# Shaping an antibody interface against ICEBs1 excisionase

The target is ICEBs1 excisionase, a small bacterial protein. Its site is mostly helical, with adjoining loops, and presents charged, aromatic and aliphatic side chains. All structures and binding effects here are computed, not measured.

Target sequence: MKSNYMMGAEDVANELGISKGHAYKVIRQLNEELEKSGFIIVVGKVPRAFWEKKFYGYQTVQTA

Starting antibody Fv: VH: EVQLQQFGAELVKPGASVKISCKASGYTFTEYQIDWVKQSHGKSLEWIGDIAPLDGEIVYNQKFKGKATLTVDKSSSTAYMELRSLTSEDTAIYYCARGTLLSSDHWGQGTSVTVSS VL: DIVMTQSPSSLSVSAGEKVTMSCKSSQSIFDSRLNENYLAWYQQKPGQPPKLLISGASTRASGVPDRFTGSGSGTDFTLTISSVQAEDLAVYYCQNSYDGRVTFGAGTKLELK

Predicted complex (target, then binder):
Amino acid sequence: MKSNYMMGAEDVANELGISKGHAYKVIRQLNEELEKSGFIIVVGKVPRAFWEKKFYGYQTVQTA
Amino acid sequence: EVQLQQFGAELVKPGASVKISCKASGYTFTEYQIDWVKQSHGKSLEWIGDIAPLDGEIVYNQKFKGKATLTVDKSSSTAYMELRSLTSEDTAIYYCARGTLLSSDHWGQGTSVTVSS
Amino acid sequence: DIVMTQSPSSLSVSAGEKVTMSCKSSQSIFDSRLNENYLAWYQQKPGQPPKLLISGASTRASGVPDRFTGSGSGTDFTLTISSVQAEDLAVYYCQNSYDGRVTFGAGTKLELK
Repeated sequence: MKSNYMMGAEDVANELGISKGHAYKVIRQLNEELEKSGFIIVVGKVPRAFWEKKFYGYQTVQTA
Repeated sequence: EVQLQQFGAELVKPGASVKISCKASGYTFTEYQIDWVKQSHGKSLEWIGDIAPLDGEIVYNQKFKGKATLTVDKSSSTAYMELRSLTSEDTAIYYCARGTLLSSDHWGQGTSVTVSS
Repeated sequence: DIVMTQSPSSLSVSAGEKVTMSCKSSQSIFDSRLNENYLAWYQQKPGQPPKLLISGASTRASGVPDRFTGSGSGTDFTLTISSVQAEDLAVYYCQNSYDGRVTFGAGTKLELK
């Protein structure tokens, strides 16, 4: 699924220059944070808005 | 409670193959990779590789390519490792562990593989 | 592969003493994008599998006593046991997981008396 809304392992792998297997582990760690905050997660995917918040503290500026 | 169940011992002949299992429970199996680790003679630990149950993606330690084959069965929440062409150098305890970004947070009890002539 | 060098190879101490042990990586295992060190510490008691003590260089795993402290960043990491107990007899391993590839140190064996 091509989506600016959700990042999959391929998207994370490309952004960080890492393997797909490593990207799944990054996604799992980010989703633990989301679960602790009460959000429902999708296995193997992370919201792009949350990704952007974690990596620079961006306010979401280019949402869908 | 997260558990990874392994069975304790396999005695095998040189040249044979062995397939050992790791049954996961207490968590959603597709959320975490399974690492496989070798420990010879109570010595240091060697990572064999990992497998992502979600899509079957595998990373092997180069040393173990051609020796080990990792698979999963999602319907039974079970990971498998097959070791082929066994020699005395393969005699070791083999652990499965639940892999995270920074660690392996839960470990099976290990399967002792003994290769004897 | 990233080589993890642990020292000393063994320690013999009395209960109640403070111990420190070192783990050094052959290259930095700090990821500035995630603000994480790809370093874990494990305890392995005789006849048991490894048990996770510390992840991310300094975060104690659930149920691990406060006497275990991990510190360091980049290439130099330390595990400290502030007051050694009898049940701490074990081998302690550090682990790197940088770039999705795992390597272990050779271990530090802790002996009591």

Numbering is sequential along each chain. Each trial edits the baseline, the best design so far, and is compared with it.

## CDR-L3 and CDR-H1

The first trial changes light-chain Gly100 to Asp in CDR-L3, where the glycine backbone hydrogen-bonds to target His22. Predicted affinity increases, and this becomes the baseline. The aspartate trades that bond for one to target Ser19, probably because its carboxylate is a good acceptor for the serine.

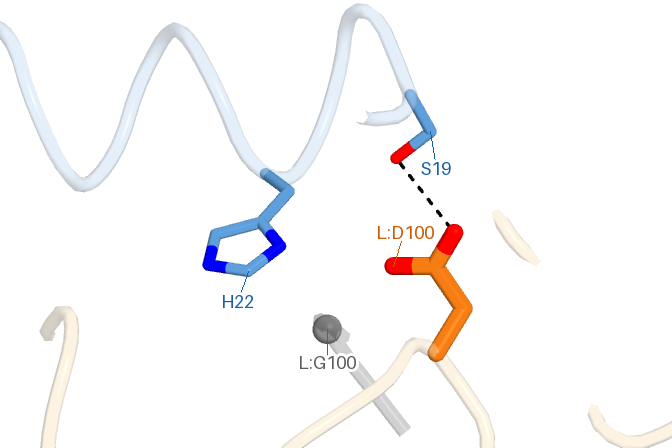
Light-chain Gly100 to Asp beside target Ser19 and His22, with the old side chain gray, the new one orange and target residues blue. The close-ups each come from a single predicted structure, whose polar contacts are dashed; the text counts only contacts that most of the models share.

Next comes heavy-chain Gln33 to Phe in CDR-H1. The glutamine hydrogen-bonds to the backbone of target Gly21 and lies against Lys25. Computed binding goes down sharply. The ring touches target Gly21, Tyr24 and Lys25, but the hydrogen bond disappears and heavy-chain Ala52 loses contact with Tyr24. With these neighbors, the added packing apparently cannot repay the losses.

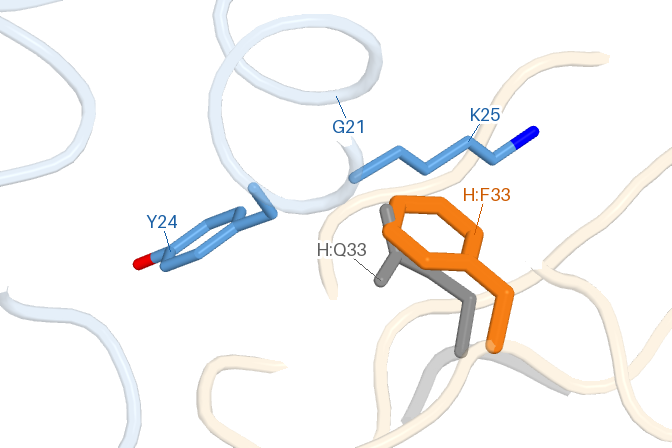
Heavy-chain Gln33 to Phe with target Gly21, Tyr24 and Lys25.

Light-chain Tyr98 to Phe removes the hydroxyl from a CDR-L3 residue with no lasting target contact. Predicted affinity is essentially unchanged, and the edit is not kept. Phenylalanine also falls short of the target, so the hydroxyl seems to matter little.

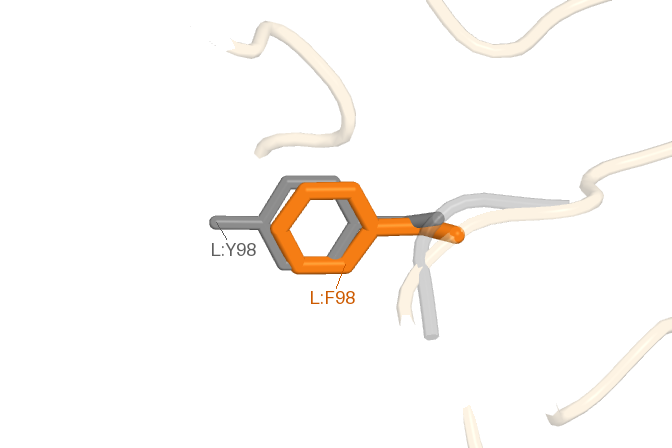
Light-chain Tyr98 to Phe, with no target residue near enough to draw.

One trial combines heavy-chain Thr30 to Ile, Tyr32 to Trp and Thr100 to Gln with light-chain Asp100 to Leu. The threonines graze target Val43 and Lys25, respectively; the tyrosine rests on target Arg28 and hydrogen-bonds to Glu32; the aspartate bonds to target Ser19. The set is predicted to impair binding. Both threonine replacements remain marginal, the tryptophan keeps only Arg28, and the leucine rests on target His22. Heavy-chain Glu31 also stops packing against Arg28. Losing two hydrogen bonds is a plausible cause, though no single edit can be blamed.

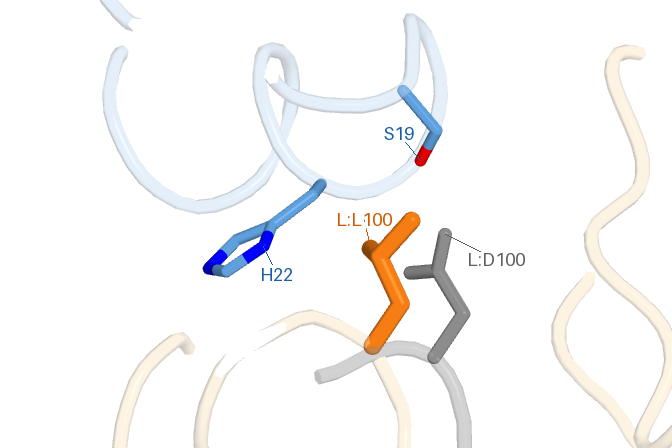
Light-chain Asp100 to Leu with target Ser19 and His22.

## CDR-H2 and CDR-H3

Heavy-chain Asp55 to Tyr replaces a CDR-H2 residue that forms a salt bridge with target Lys20 and both hydrogen-bonds to and leans on Tyr24. Predicted affinity decreases greatly. Only the packing on Tyr24 survives, suggesting that a neutral ring is a poor substitute for a carboxylate serving two partners.

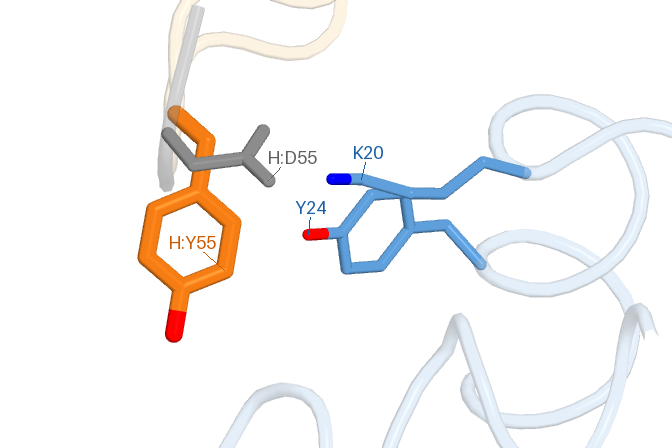
Heavy-chain Asp55 to Tyr with target Lys20 and Tyr24.

Heavy-chain Ala52 to Thr, Glu57 to Tyr and Leu102 to Phe are tried with light-chain Leu34 to Thr. In that order, the old residues touch target Tyr24, Lys20, Gln29 (faintly), and both Val26 and Phe55. Computed binding goes down. The heavy-chain replacements keep their partners, and the tyrosine adds target Gly21. Light-chain Thr34, however, has no steady contact, and light-chain Glu36 loses its hydrogen bond to Gln29. Uncovering the hydrophobic Val26 and Phe55 may contribute, but the effects cannot be separated.

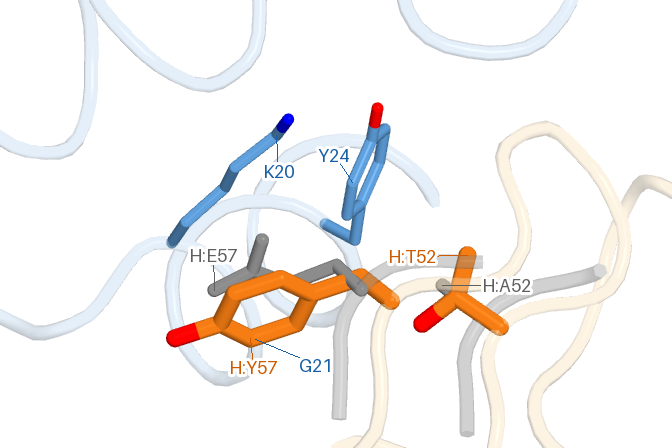
Heavy-chain Glu57 to Tyr and Ala52 to Thr with target Lys20, Gly21 and Tyr24.

In CDR-H3, heavy-chain Leu101 to His alters a side chain nestled against target Lys25, Val26 and Gln29. The edit is predicted to impair binding severely. Histidine keeps Lys25 and Gln29, even hydrogen-bonding to the latter, but both it and light-chain Leu34 lose Val26. A polar ring probably fits this nonpolar spot poorly.

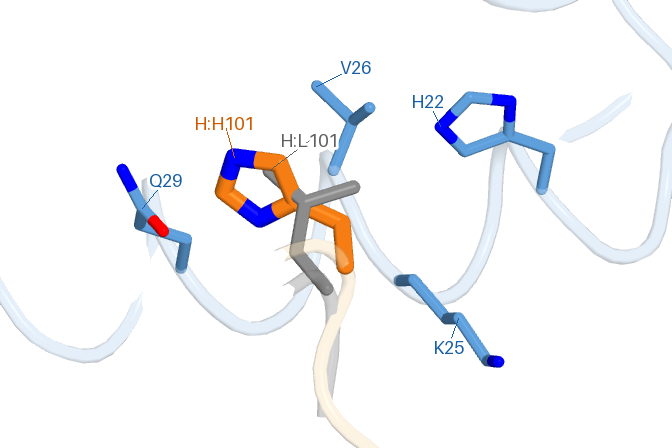
Heavy-chain Leu101 to His with target His22, Lys25, Val26 and Gln29.

Heavy-chain Leu101 to Tyr puts a larger ring against the same three target residues. Predicted affinity decreases steeply. Tyrosine retains Val26 and Gln29 but loses Lys25, and the bond from light-chain Glu36 to Gln29 breaks. Together, the two trials suggest that leucine's compact, branched shape fits where flat rings do not.

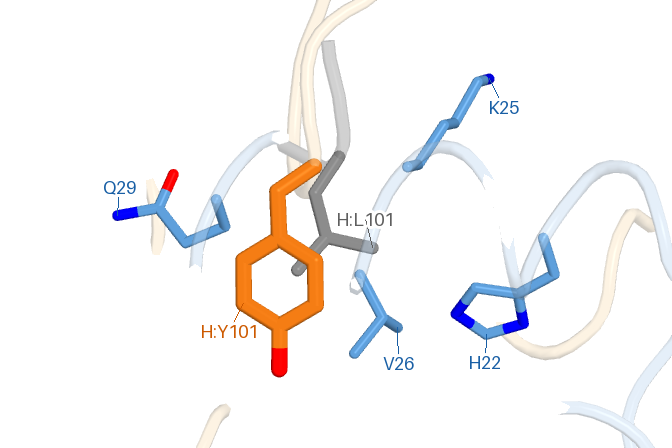
Heavy-chain Leu101 to Tyr with target His22, Lys25, Val26 and Gln29.

## Around target Val43, Lys25 and Gly21

Heavy-chain Thr30 to Leu changes a CDR-H1 residue that only brushes target Val43. Computed binding holds about level, and the baseline stays. Leucine is just as peripheral, so it likely buries little extra surface.

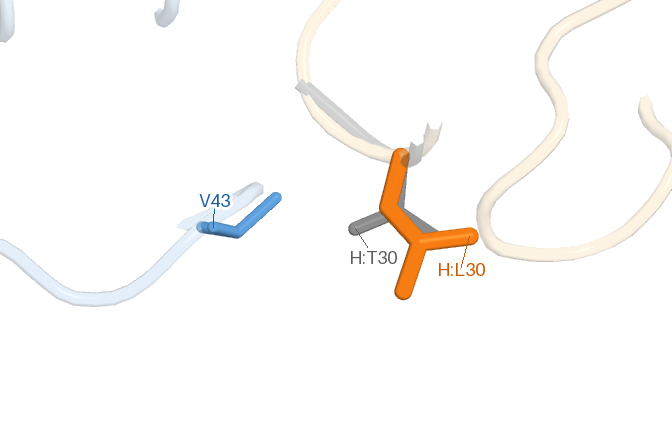
Heavy-chain Thr30 to Leu with target Val43.

With heavy-chain Asp50 to Ser, the edit falls on a CDR-H2 residue salt-bridged to target Lys25. Predicted affinity decreases. Serine makes no steady contact, and although light-chain Asp100 now rests on target His22, that evidently does not replace the charge pair.

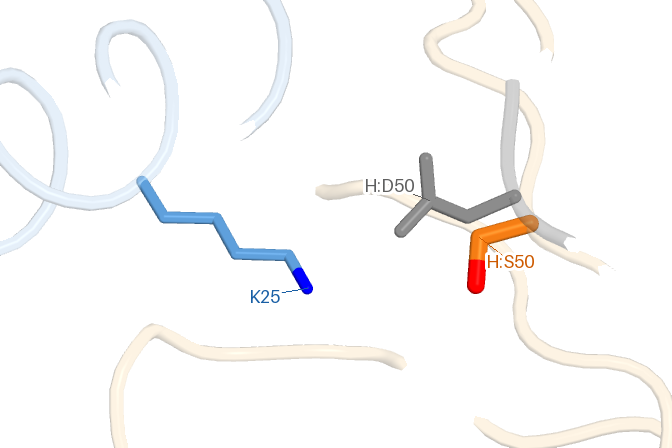
Heavy-chain Asp50 to Ser with target Lys25.

Heavy-chain Thr100 to Asn swaps one small polar CDR-H3 residue for another at the fringe of target Lys25. Binding is predicted to stay much the same, so threonine remains. Asparagine also barely reaches Lys25, and heavy-chain Glu31 loses its packing on target Arg28 at little apparent cost.

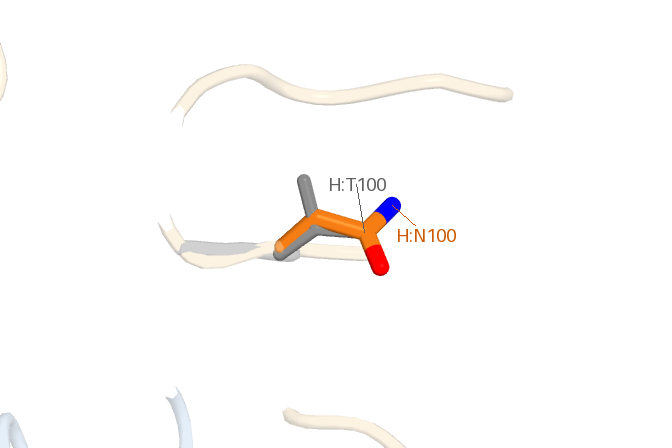
Heavy-chain Thr100 to Asn, with no target residue close enough to be shown.

Heavy-chain Val59 to Asn concerns a CDR-H2 residue that skims target Ser19 and Gly21. Computed binding hardly moves, and the edit is dropped. Asparagine skims those two and His22, probably too loosely for its polarity to matter.

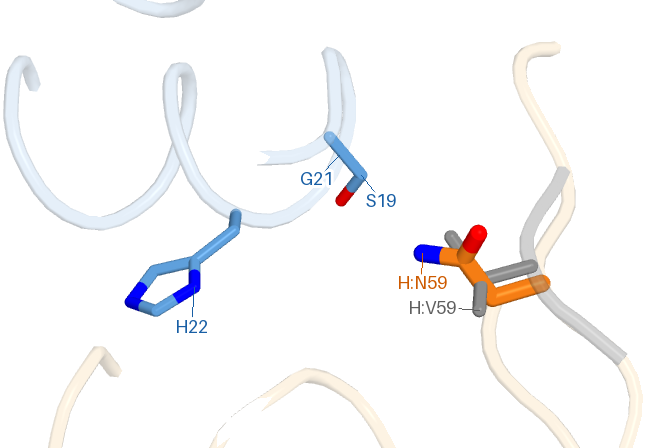
Heavy-chain Val59 to Asn with target Ser19, Gly21 and His22.

## Around target His22 and Tyr24

Light-chain Tyr98 to Trp enlarges the CDR-L3 ring that has no steady target partner. The edit is predicted to improve binding and joins the baseline. Tryptophan reaches target Ile18 and His22. Heavy-chain Val59 now meets target Gly21, heavy-chain Leu101 meets His22, and light-chain Asp99 hydrogen-bonds to the target Ser19 backbone, while light-chain Asp100 loses its Ser19 bond. The larger ring seems to span a gap that tyrosine and phenylalanine leave open.

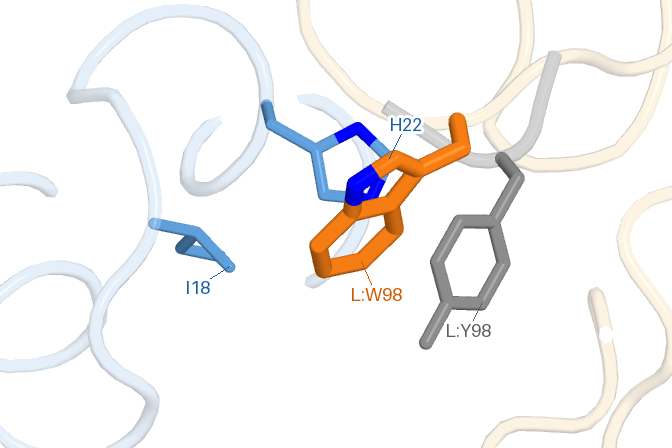
Light-chain Tyr98 to Trp with target Ile18 and His22.

Heavy-chain Ala52 to Tyr adds bulk where the CDR-H2 alanine touches target Tyr24. Computed binding goes down. The tyrosine keeps that contact, and light-chain Arg33 gains one with target Tyr58. However, heavy-chain Asp35 loses a salt bridge to target Lys25, heavy-chain Leu54 leaves Tyr24, and heavy-chain Val59 leaves Gly21. In this setting, the ring may displace more than it contributes.

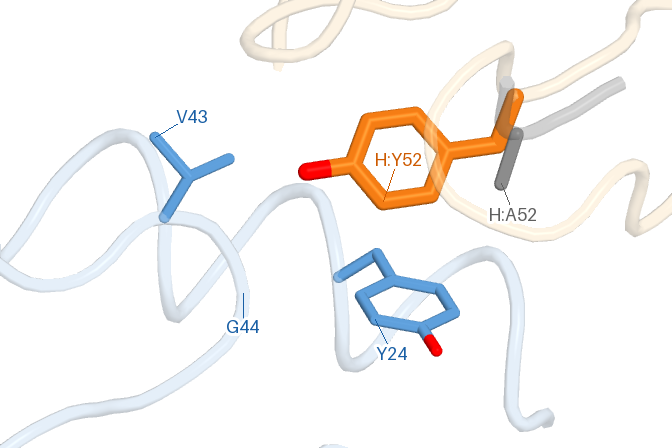
Heavy-chain Ala52 to Tyr with target Tyr24, Val43 and Gly44.

Heavy-chain Gln33 to Phe and Ala52 to Tyr now return together, with heavy-chain Glu57 to His and light-chain Val102 to Leu. The glutamine contacts target Gly21 and Lys25, the alanine Tyr24, and the glutamate Lys20; the valine has no steady partner. Predicted affinity increases, and all four edits enter the baseline.

Heavy-chain Phe33, Tyr52 and His57 all pack against target Tyr24. The phenylalanine also covers Gly21 and Lys25, the histidine keeps Lys20, and light-chain Leu102 grazes Lys25. Light-chain Asp99 adds hydrogen bonds to target Ser19 and His22, and heavy-chain Tyr32 settles against target Glu32, although the previous trial's three losses recur. Two edits that were unfavorable alone thus belong to a favorable set. The rings may fit cooperatively, but no edit can be credited separately.

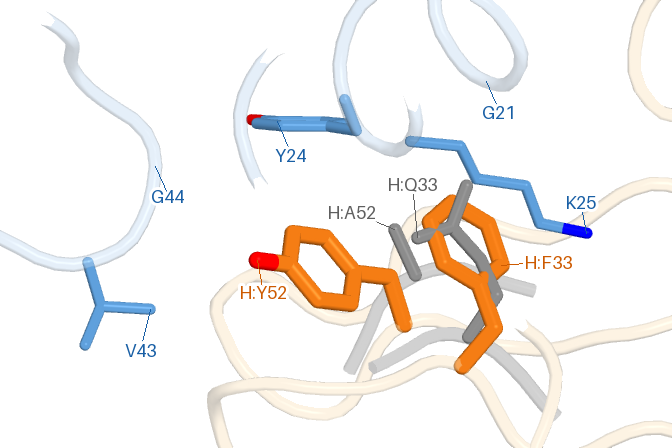
Heavy-chain Gln33 to Phe and Ala52 to Tyr with target Gly21, Tyr24, Lys25, Val43 and Gly44.

## Across both chains

Another trial pairs heavy-chain His57 to Asn and Leu102 to Ile with light-chain Arg33 to Gly and Asp99 to Glu. The histidine lies on target Lys20 and Tyr24, and the leucine brushes Gln29. The arginine, in CDR-L1, rests on target Leu16 and hydrogen-bonds to its backbone, while the aspartate bonds to target Ser19 and His22 through backbone and side chain. Computed binding goes down a long way.

The asparagine and glutamate make only glancing contacts, and the isoleucine and glycine no steady ones. Heavy-chain Tyr32 also stops packing on target Glu32, and light-chain Trp98 on His22. Glutamate's extra length may spoil the hydrogen-bond network, but several contacts vanish at once.

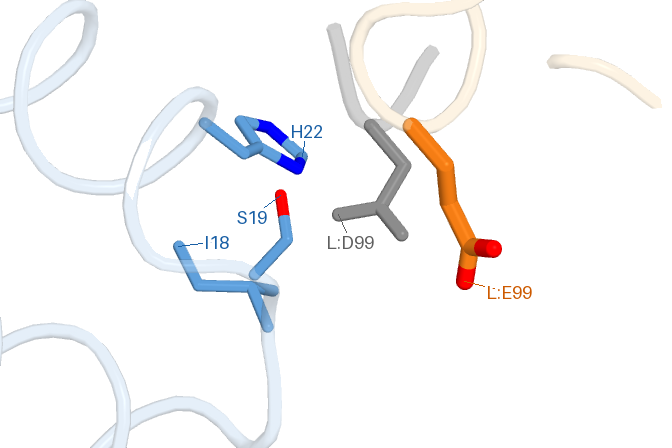
Light-chain Asp99 to Glu with target Ile18, Ser19 and His22.

Heavy-chain Tyr52 to Leu, Leu54 to Ile and Leu101 to Pro are combined with light-chain Arg33 to Glu. The old residues contact, respectively, target Tyr24, Val43, the Lys25–Val26–Gln29 patch, and Leu16. These edits are predicted to impair binding greatly. No reliable bound arrangement emerges, so contacts cannot explain the result. Proline could distort CDR-H3 and the charge reversal could disturb CDR-L1, but both ideas are conjecture.

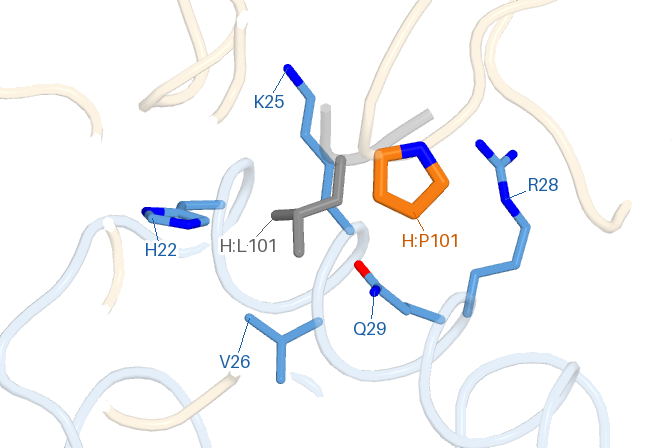
Heavy-chain Leu101 to Pro with target His22, Lys25, Val26, Arg28 and Gln29.

## The whole interface

The best design carries heavy-chain Gln33 to Phe, Ala52 to Tyr and Glu57 to His, plus light-chain Tyr98 to Trp, Gly100 to Asp and Val102 to Leu. Its predicted binding is far better than the starting antibody's, and its interface is modelled with confidence.

Final sequence: VH: EVQLQQFGAELVKPGASVKISCKASGYTFTEYFIDWVKQSHGKSLEWIGDIYPLDGHIVYNQKFKGKATLTVDKSSSTAYMELRSLTSEDTAIYYCARGTLLSSDHWGQGTSVTVSS VL: DIVMTQSPSSLSVSAGEKVTMSCKSSQSIFDSRLNENYLAWYQQKPGQPPKLLISGASTRASGVPDRFTGSGSGTDFTLTISSVQAEDLAVYYCQNSWDDRLTFGAGTKLELK

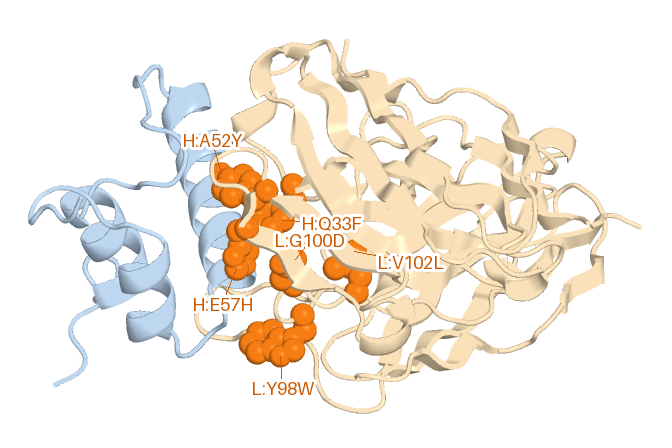
The final complex, with the target pale blue, the binder pale orange and side chains that differ from the start as orange spheres.

The predictions favor carboxylates facing the target's lysines: heavy-chain Asp55 for Lys20, and heavy-chain Asp50 for Lys25, which light-chain Asp100 also pairs with in the final model. They favor leucine at heavy-chain 101 against target Lys25, Val26 and Gln29, and tryptophan at light-chain 98 against His22. Around target Tyr24, rings at heavy-chain 33, 52 and 57 are favored as a set that also includes light-chain Leu102.

With evidence only from combined edits, they also favor keeping light-chain Asp99 for target Ser19 and His22, light-chain Arg33 for Leu16, light-chain Leu34 for Val26 and Phe55, and heavy-chain Tyr32 for Arg28 and Glu32. The substitutions tried at the peripheral heavy-chain positions 30, 59 and 100 offer little. The predictions argue against neutralizing heavy-chain Asp50 or Asp55, placing rings at heavy-chain 101, or introducing heavy-chain Phe33 or Tyr52 alone.